# A nanobody against a DUF2591 domain-containing protein

Target, a DUF2591 domain-containing protein from Enterobacteriaceae: MKVKTSQLTGRQLDFATAVSIGWGDGGYRERHLHILPEYTTGWMECGGVLTEFITGLALHNRKEHWIASALNGPSQVGKSPQEAICRAVVLARLGDEVDIPDELTN

Starting nanobody: QVQLVESGGGLVQAGGSLRLSCAASGFTFVIVPMYWYRQAPGKEREWVAAIASSGDKTEYADSVKGRFTISRDNAKNTVYLQMNSLKPEDTAVYYCYVSFLGEYWGQGTQVTVSA

Predicted complex (target, then binder):
Amino acid sequence: MKVKTSQLTGRQLDFATAVSIGWGDGGYRERHLHILPEYTTGWMECGGVLTEFITGLALHNRKEHWIASALNGPSQVGKSPQEAICRAVVLARLGDEVDIPDELTN
Amino acid sequence: QVQLVESGGGLVQAGGSLRLSCAASGFTFVIVPMYWYRQAPGKEREWVAAIASSGDKTEYADSVKGRFTISRDNAKNTVYLQMNSLKPEDTAVYYCYVSFLGEYWGQGTQVTVSA
Repeated sequence: MKVKTSQLTGRQLDFATAVSIGWGDGGYRERHLHILPEYTTGWMECGGVLTEFITGLALHNRKEHWIASALNGPSQVGKSPQEAICRAVVLARLGDEVDIPDELTN
Repeated sequence: QVQLVESGGGLVQAGGSLRLSCAASGFTFVIVPMYWYRQAPGKEREWVAAIASSGDKTEYADSVKGRFTISRDNAKNTVYLQMNSLKPEDTAVYYCYVSFLGEYWGQGTQVTVSA
């Protein structure tokens, strides 16, 4: 199923983030969904993504949302810094739509 | 650049144990899963085990479940494969693998299990 990058959240966004950095190239993408990193909720994983790919991260405190941008990419917004970071990387590396496995669409 | 260096292979009798190590460098180890593969002579390379970036979730090929344990130490950028109850069919070159902005393989370490 194709999903807009700006609408990705939770495990769908975790999946898209993993794919954007090369996950699944060994043919195990669908088999390994339960080892899918928790980029959107874990600072260890998201912190690594931040340092590798992100050039800007800001809080709009009156709006209660975060804005992130990757190198040479448009900004993305999220309810959390991890969500904004992951959406920005996904947009920059995969574009504005991502194919999401059926297992993650329910 | 990305480097993966396996060690710990050797010759062991059936029923024995070995522990393999894979030292990783040149990439952000903590954000990606890590994998072990193996290749027996005349066969295609096959997946053996996978471990999540946090180390808390693992997967195994059916042929090794209950005998092999994958683990990782994120402070040392190292992945391990504890191999117990070894069988002659486990004889292979064992490879560490990562997919991060490309596919990277170690040089491999030979495991030989004699009857």

All structures and binding effects described here, however plausible, were computed rather than measured.

## Contacts across the three CDRs

The first variant combined the binder replacements E59Q/S99H. In CDR2, E59 had hydrogen-bonded to target H32 and lain against H32, H34 and I35. In CDR3, S99 had bonded to the backbone of target G22. The predicted verdict was a loss against the starting design, which remained the current lead. Q59 kept only its H32 contacts, while H99 bonded to the backbone of both target G22 and G24. The extra bond evidently did not suffice, but neither replacement could be blamed alone.

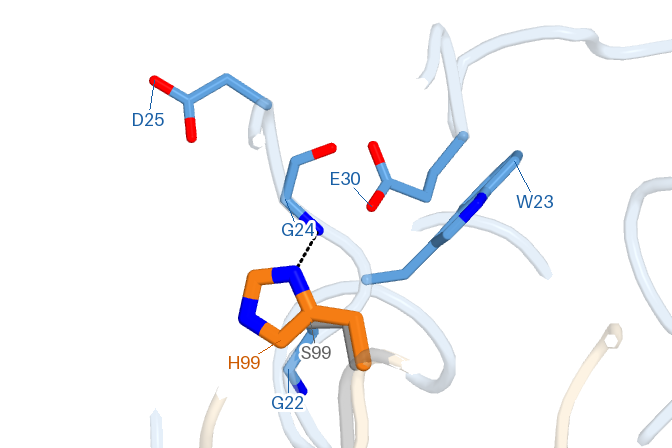
S99H near target G22 and G24, with the old side chain gray, the new one orange and target residues blue. In every panel, a dashed line is a polar contact in that particular model; only those that persist from model to model count as bonds in the text.

Next came I31G/A50T. In CDR1, I31 had nestled against target I21, E45 and G48, its backbone bonded to Y39, while A50 in CDR2 had grazed target H32 and I35. The pair strongly disfavored predicted binding. No reliable bound structure emerged. Glycine removes hydrophobic packing and loosens the backbone, a plausible cause, though A50T may have contributed.

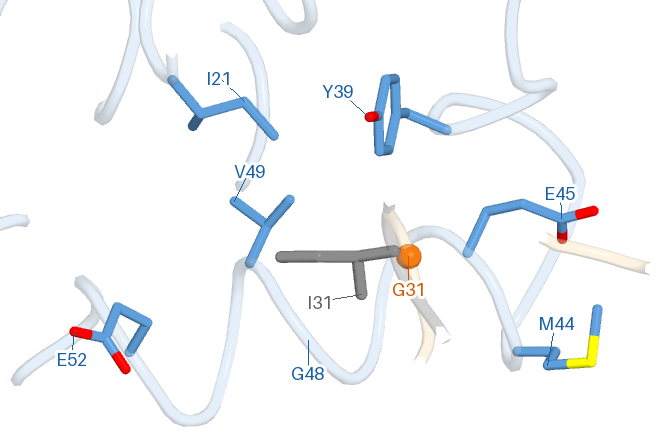
I31G among target I21, Y39, E45 and G48.

T28N/E59D changed two hydrogen-bonding residues: T28 in CDR1, paired with target E52, and E59, paired with target H32. The likely effect was binding neither stronger nor weaker, and the current lead stayed. Both new side chains made only glancing contacts, suggesting that neither bond was essential.

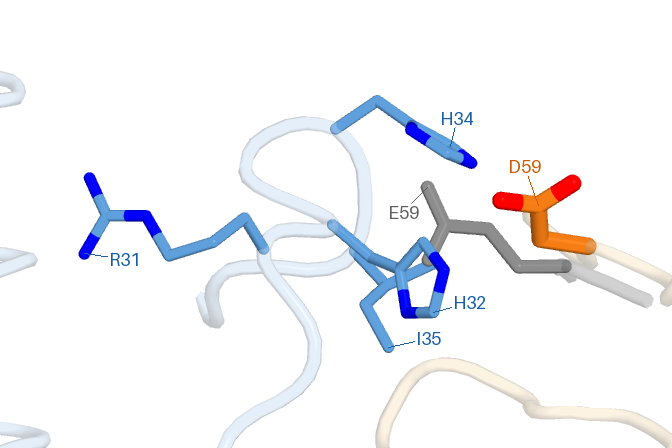
E59D beside target H32, H34 and I35.

L101S replaced a CDR3 leucine that had rested on target I21 and F53 and shared a backbone hydrogen bond with I21. Here the replacement lowered predicted binding. The backbone bond moved to target G22, binder F100 lost target E52 and F53, and binder Y35 lost its bond to target W23. Serine was probably too small and polar to seat the loop on this hydrophobic patch.

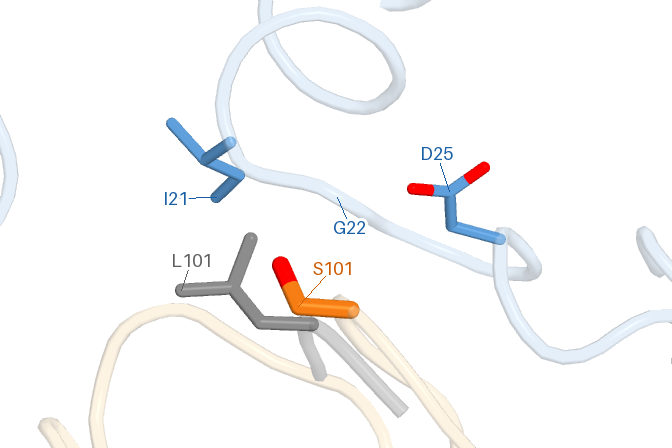
L101S near target I21 and G22, with the old binder overlaid on the new pose.

T28M/F100S altered the threonine bonded to target E52 and a CDR3 phenylalanine lying against target I21, E52 and F53. In the prediction, the pair seemed to hurt binding badly. The nanobody could not be placed with confidence. Since an earlier variant had tolerated losing T28, removal of the aromatic ring was the likelier cause.

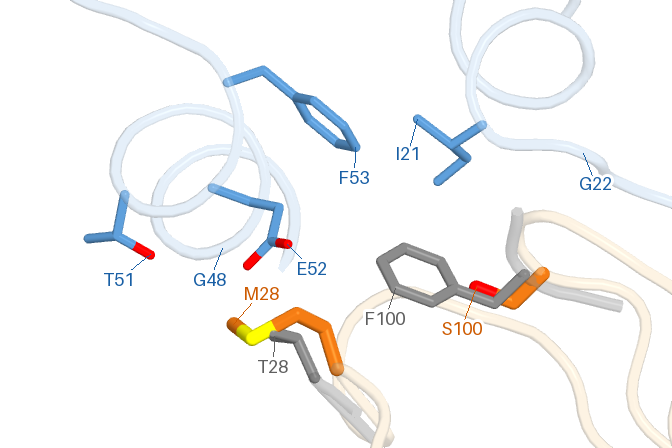
T28M/F100S facing target I21, E52 and F53.

In Y35H/S53H, the CDR1 tyrosine had bonded to target W23 and touched H32, and the CDR2 serine had bonded to target E45. The computed verdict was a large loss. No trustworthy complex remained to inspect. Histidine might have crowded the serine's site or failed to match the tyrosine's reach.

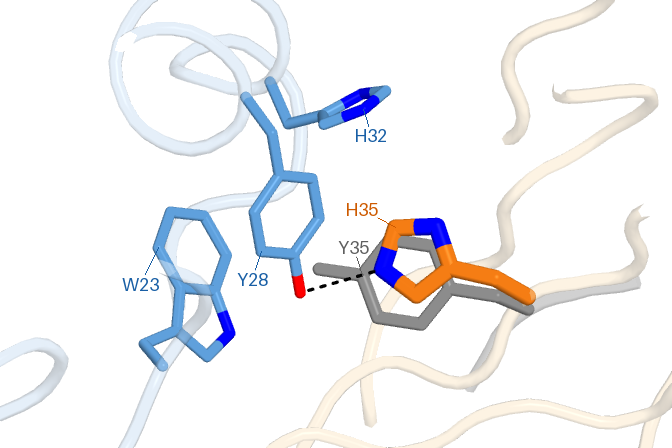
Y35H near target W23, Y28 and H32.

## CDR2 and its neighbors around target I35 and E45

A52G/T58S trimmed two CDR2 residues. A52 had leaned on target I35, while T58 had only brushed target H34 and I35. These replacements favored predicted binding, and the variant became the current lead. G52 now merely skimmed target I35 and S58 remained peripheral, so their contacts did not explain the gain. Perhaps the smaller side chains let the loop settle differently.

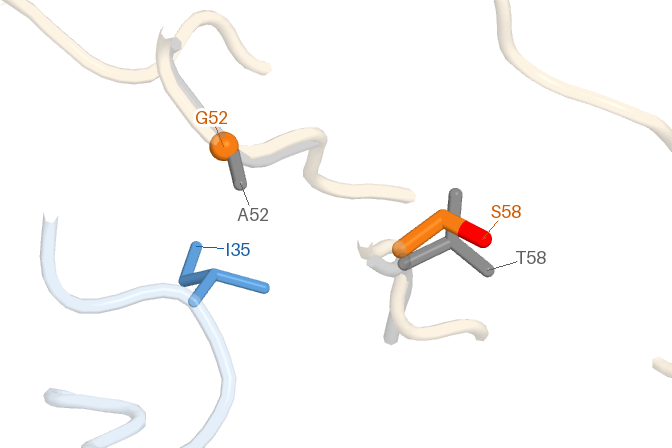
A52G/T58S beside target I35.

I31V/Y35K followed in CDR1. In the current lead, I31 touched target I21, E45, G48 and V49 and bonded to Y39, while binder Y35 bonded to target W23. The expected effect was much weaker binding. No convincing binding mode was found. Valine is the conservative change, so suspicion fell more on lysine's charge beside an aromatic surface.

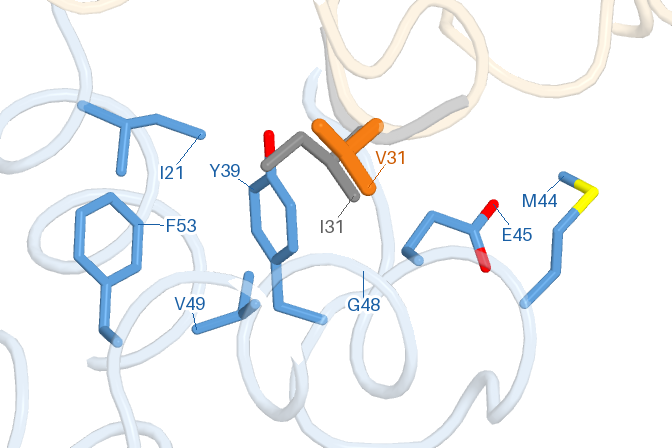
I31V among target I21, E45, G48 and V49.

Y35R changed only the tyrosine bonded to target W23. Here the replacement sharply lowered modelled binding. The complex could not be predicted reliably. Together with the lysine variant, this suggested that a long, positive side chain suited the site poorly.

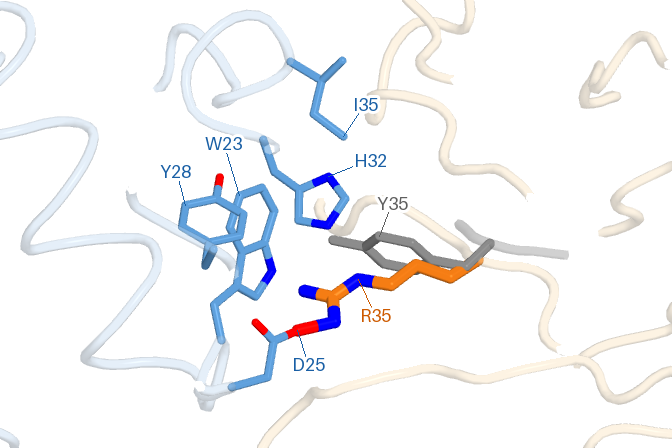
Y35R near target W23, Y28, H32 and I35.

T28K/S53K placed lysines opposite two acids. T28 had touched target G48 and bonded to E52, and binder S53 had touched target P37 and bonded to E45. By computation, the pair appeared to hurt binding severely. No dependable structure resulted. Opposite charges help only when the geometry fits, and lysine may have been too long for one or both sites.

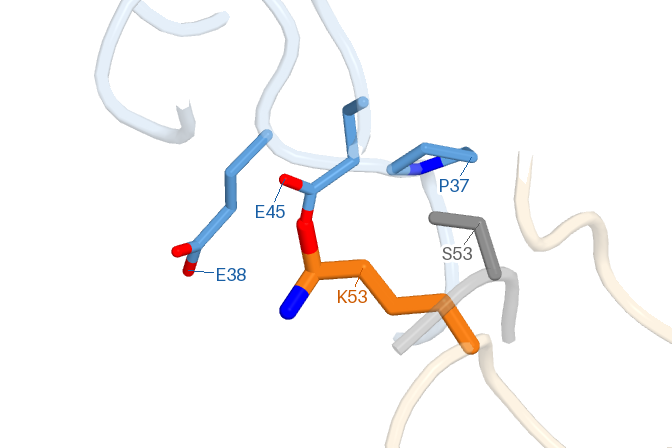
S53K near target P37, E38 and E45.

G52F/G102W put aromatic rings on two glycines, G52 in faint contact with target I35 and CDR3's G102 in faint contact with target D25. The predicted verdict was a heavy loss. The bound arrangement was left uncertain. Either ring could have clashed or disturbed a backbone shape that glycine allowed.

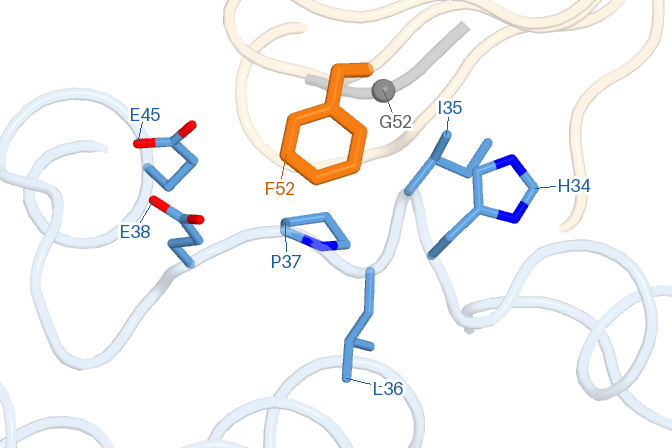
G52F beside target I35, L36 and P37.

G52L on its own enlarged the glycine that skimmed target I35. This CDR2 replacement disfavored computed binding. Leucine reached target I35, L36 and P37, but binder K57 lost its contact with target I35 and its salt bridge to E38, although it also escaped the like charge of R11. The added bulk probably displaced the loop, costing more than the new packing returned.

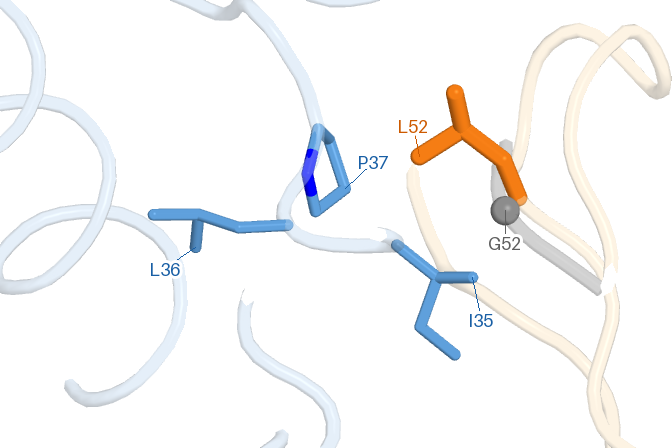
G52L with target I35, L36 and P37.

S53T added a methyl group to the serine that touched target P37 and bonded to E45. The likely effect, as modelled, was stronger binding, and the variant became the current lead. Threonine retained both interactions and also pressed against target E45. It apparently filled a little more space while keeping its hydroxyl in place.

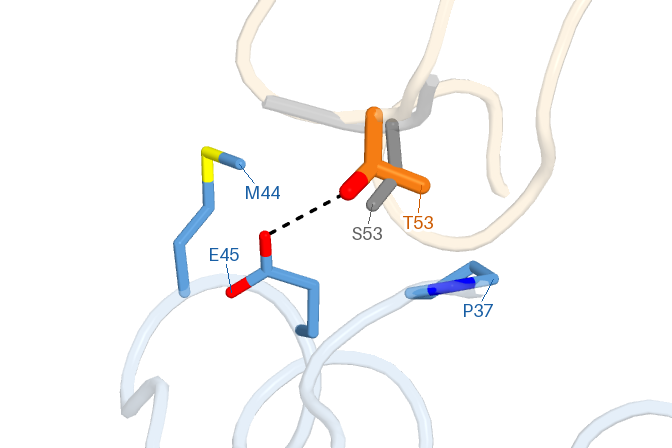
S53T near target P37, M44 and E45.

## CDR1 and CDR3 around target I21 and W23

P33I/Y35V changed two CDR1 residues. P33 had sat against target W23, I35 and P37, while binder Y35 had bonded to target W23 and touched I35. Here the pair raised predicted binding and was carried forward.

I33 kept proline's partners and added target Y28 and H32, which V35 only grazed. Binder Y97 and S99 also gained contact with target Y28, and binder T28 with target G48, though binder K57 lost target H34 and the E38 salt bridge. Broader packing plausibly outweighed the lost polar bonds, but the credit could not be divided between the replacements. The tyrosine was dispensable in this setting.

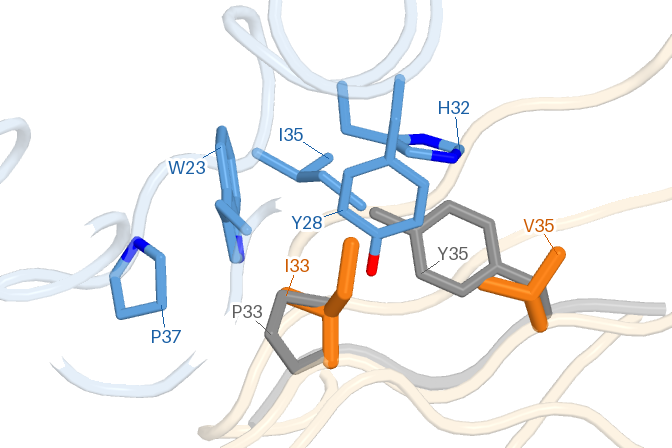
P33I/Y35V facing target W23, Y28, H32, I35 and P37.

L101F enlarged the leucine that lay on target I21 and F53 and bonded to the I21 backbone. On prediction, it seemed to hurt binding. The ring additionally reached target G22 and R93, and binder S99 gained a bond to target G24. However, the backbone bond to target I21 vanished, and binder F100 lost target I21 and E52. As with serine, the replacement seemed to unseat its neighbor.

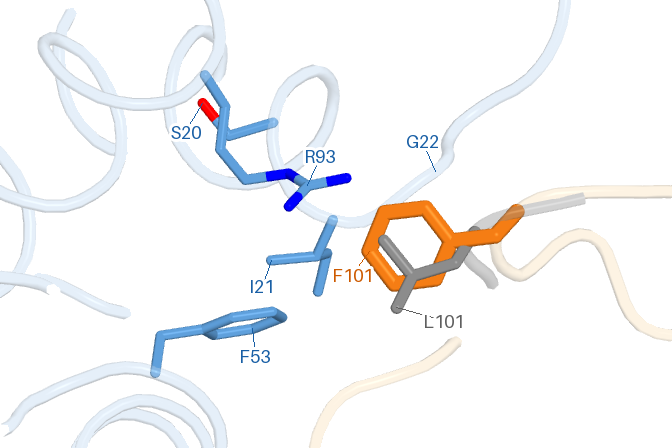
L101F among target I21, G22, F53 and R93.

G52F/S99I replaced the glycine near target I35 and the serine that bonded to target G22 and touched Y28. The computed verdict was a large loss. No credible complex emerged. Crowding at binder position 52 would fit the earlier variants, but isoleucine also lacked the hydroxyl of S99.

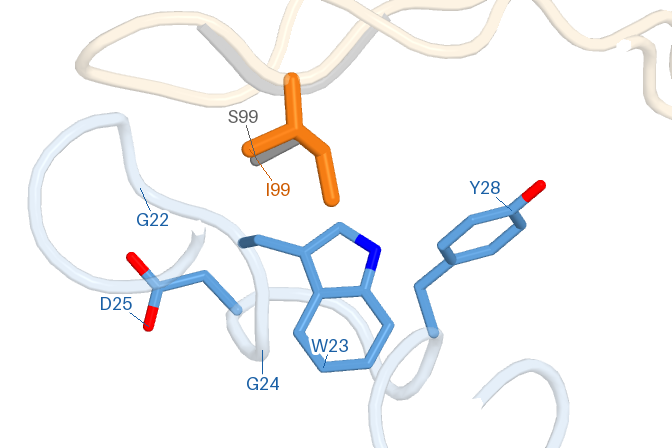
S99I near target G22, W23 and Y28.

In T28Q/S99G, the threonine had touched target G48 and bonded to E52, and the serine had engaged target G22 and Y28. The pair disfavored predicted binding. Q28 lay against target G48, T51 and E52 and bonded to E52 through its own backbone, whereas G99 only brushed target I21, G22 and W23. Losing the serine's interactions was a reasonable explanation, though no variant isolated it.

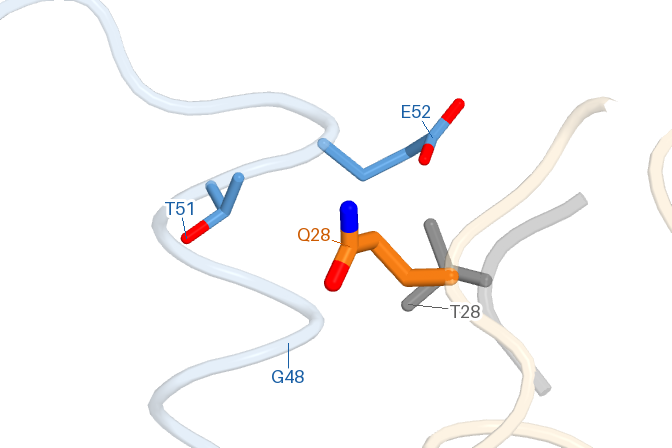
T28Q beside target G48, T51 and E52.

## The interface as a whole

The best design carried P33I/Y35V/A52G/S53T/T58S. It was predicted to bind far better than the starting nanobody, with a confidently modelled interface.

Final sequence: QVQLVESGGGLVQAGGSLRLSCAASGFTFVIVIMVWYRQAPGKEREWVAAIGTSGDKSEYADSVKGRFTISRDNAKNTVYLQMNSLKPEDTAVYYCYVSFLGEYWGQGTQVTVSA

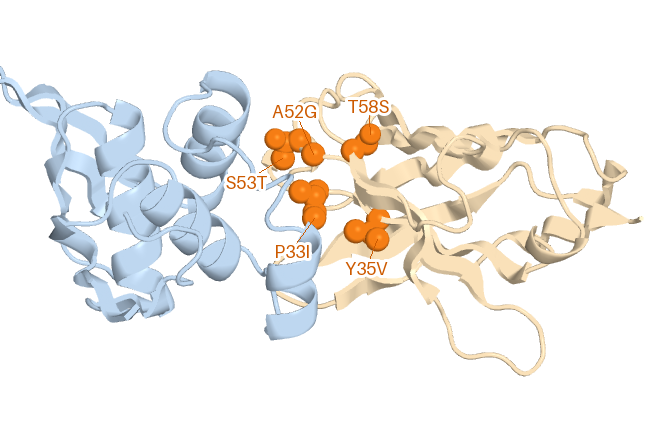
The final complex, with the target pale blue, the binder pale orange and side chains that differ from the start as orange spheres.

The predictions favored hydrophobic side chains at four binder positions: I31 against target I21, G48 and V49; I33, alongside a small V35, against target W23, Y28 and I35; and F100 and L101 around target I21. At binder position 101, leucine outperformed both a smaller and a larger residue. Short hydroxyl side chains suited two polar sites, with binder T53 bonding to target E45 and binder S99 to the target G22 backbone. The bonds from binder T28 and E59 appeared less important.

The predictions argued against bulk at binder position 52 and positive charge at 35. Less certainly, because the evidence came from paired replacements, they also disfavored large residues at 53 and stripping the side chains at 31, 99 or 100. New contacts tended not to pay when they came at the expense of a neighbor's packing and hydrogen bonds in CDR3.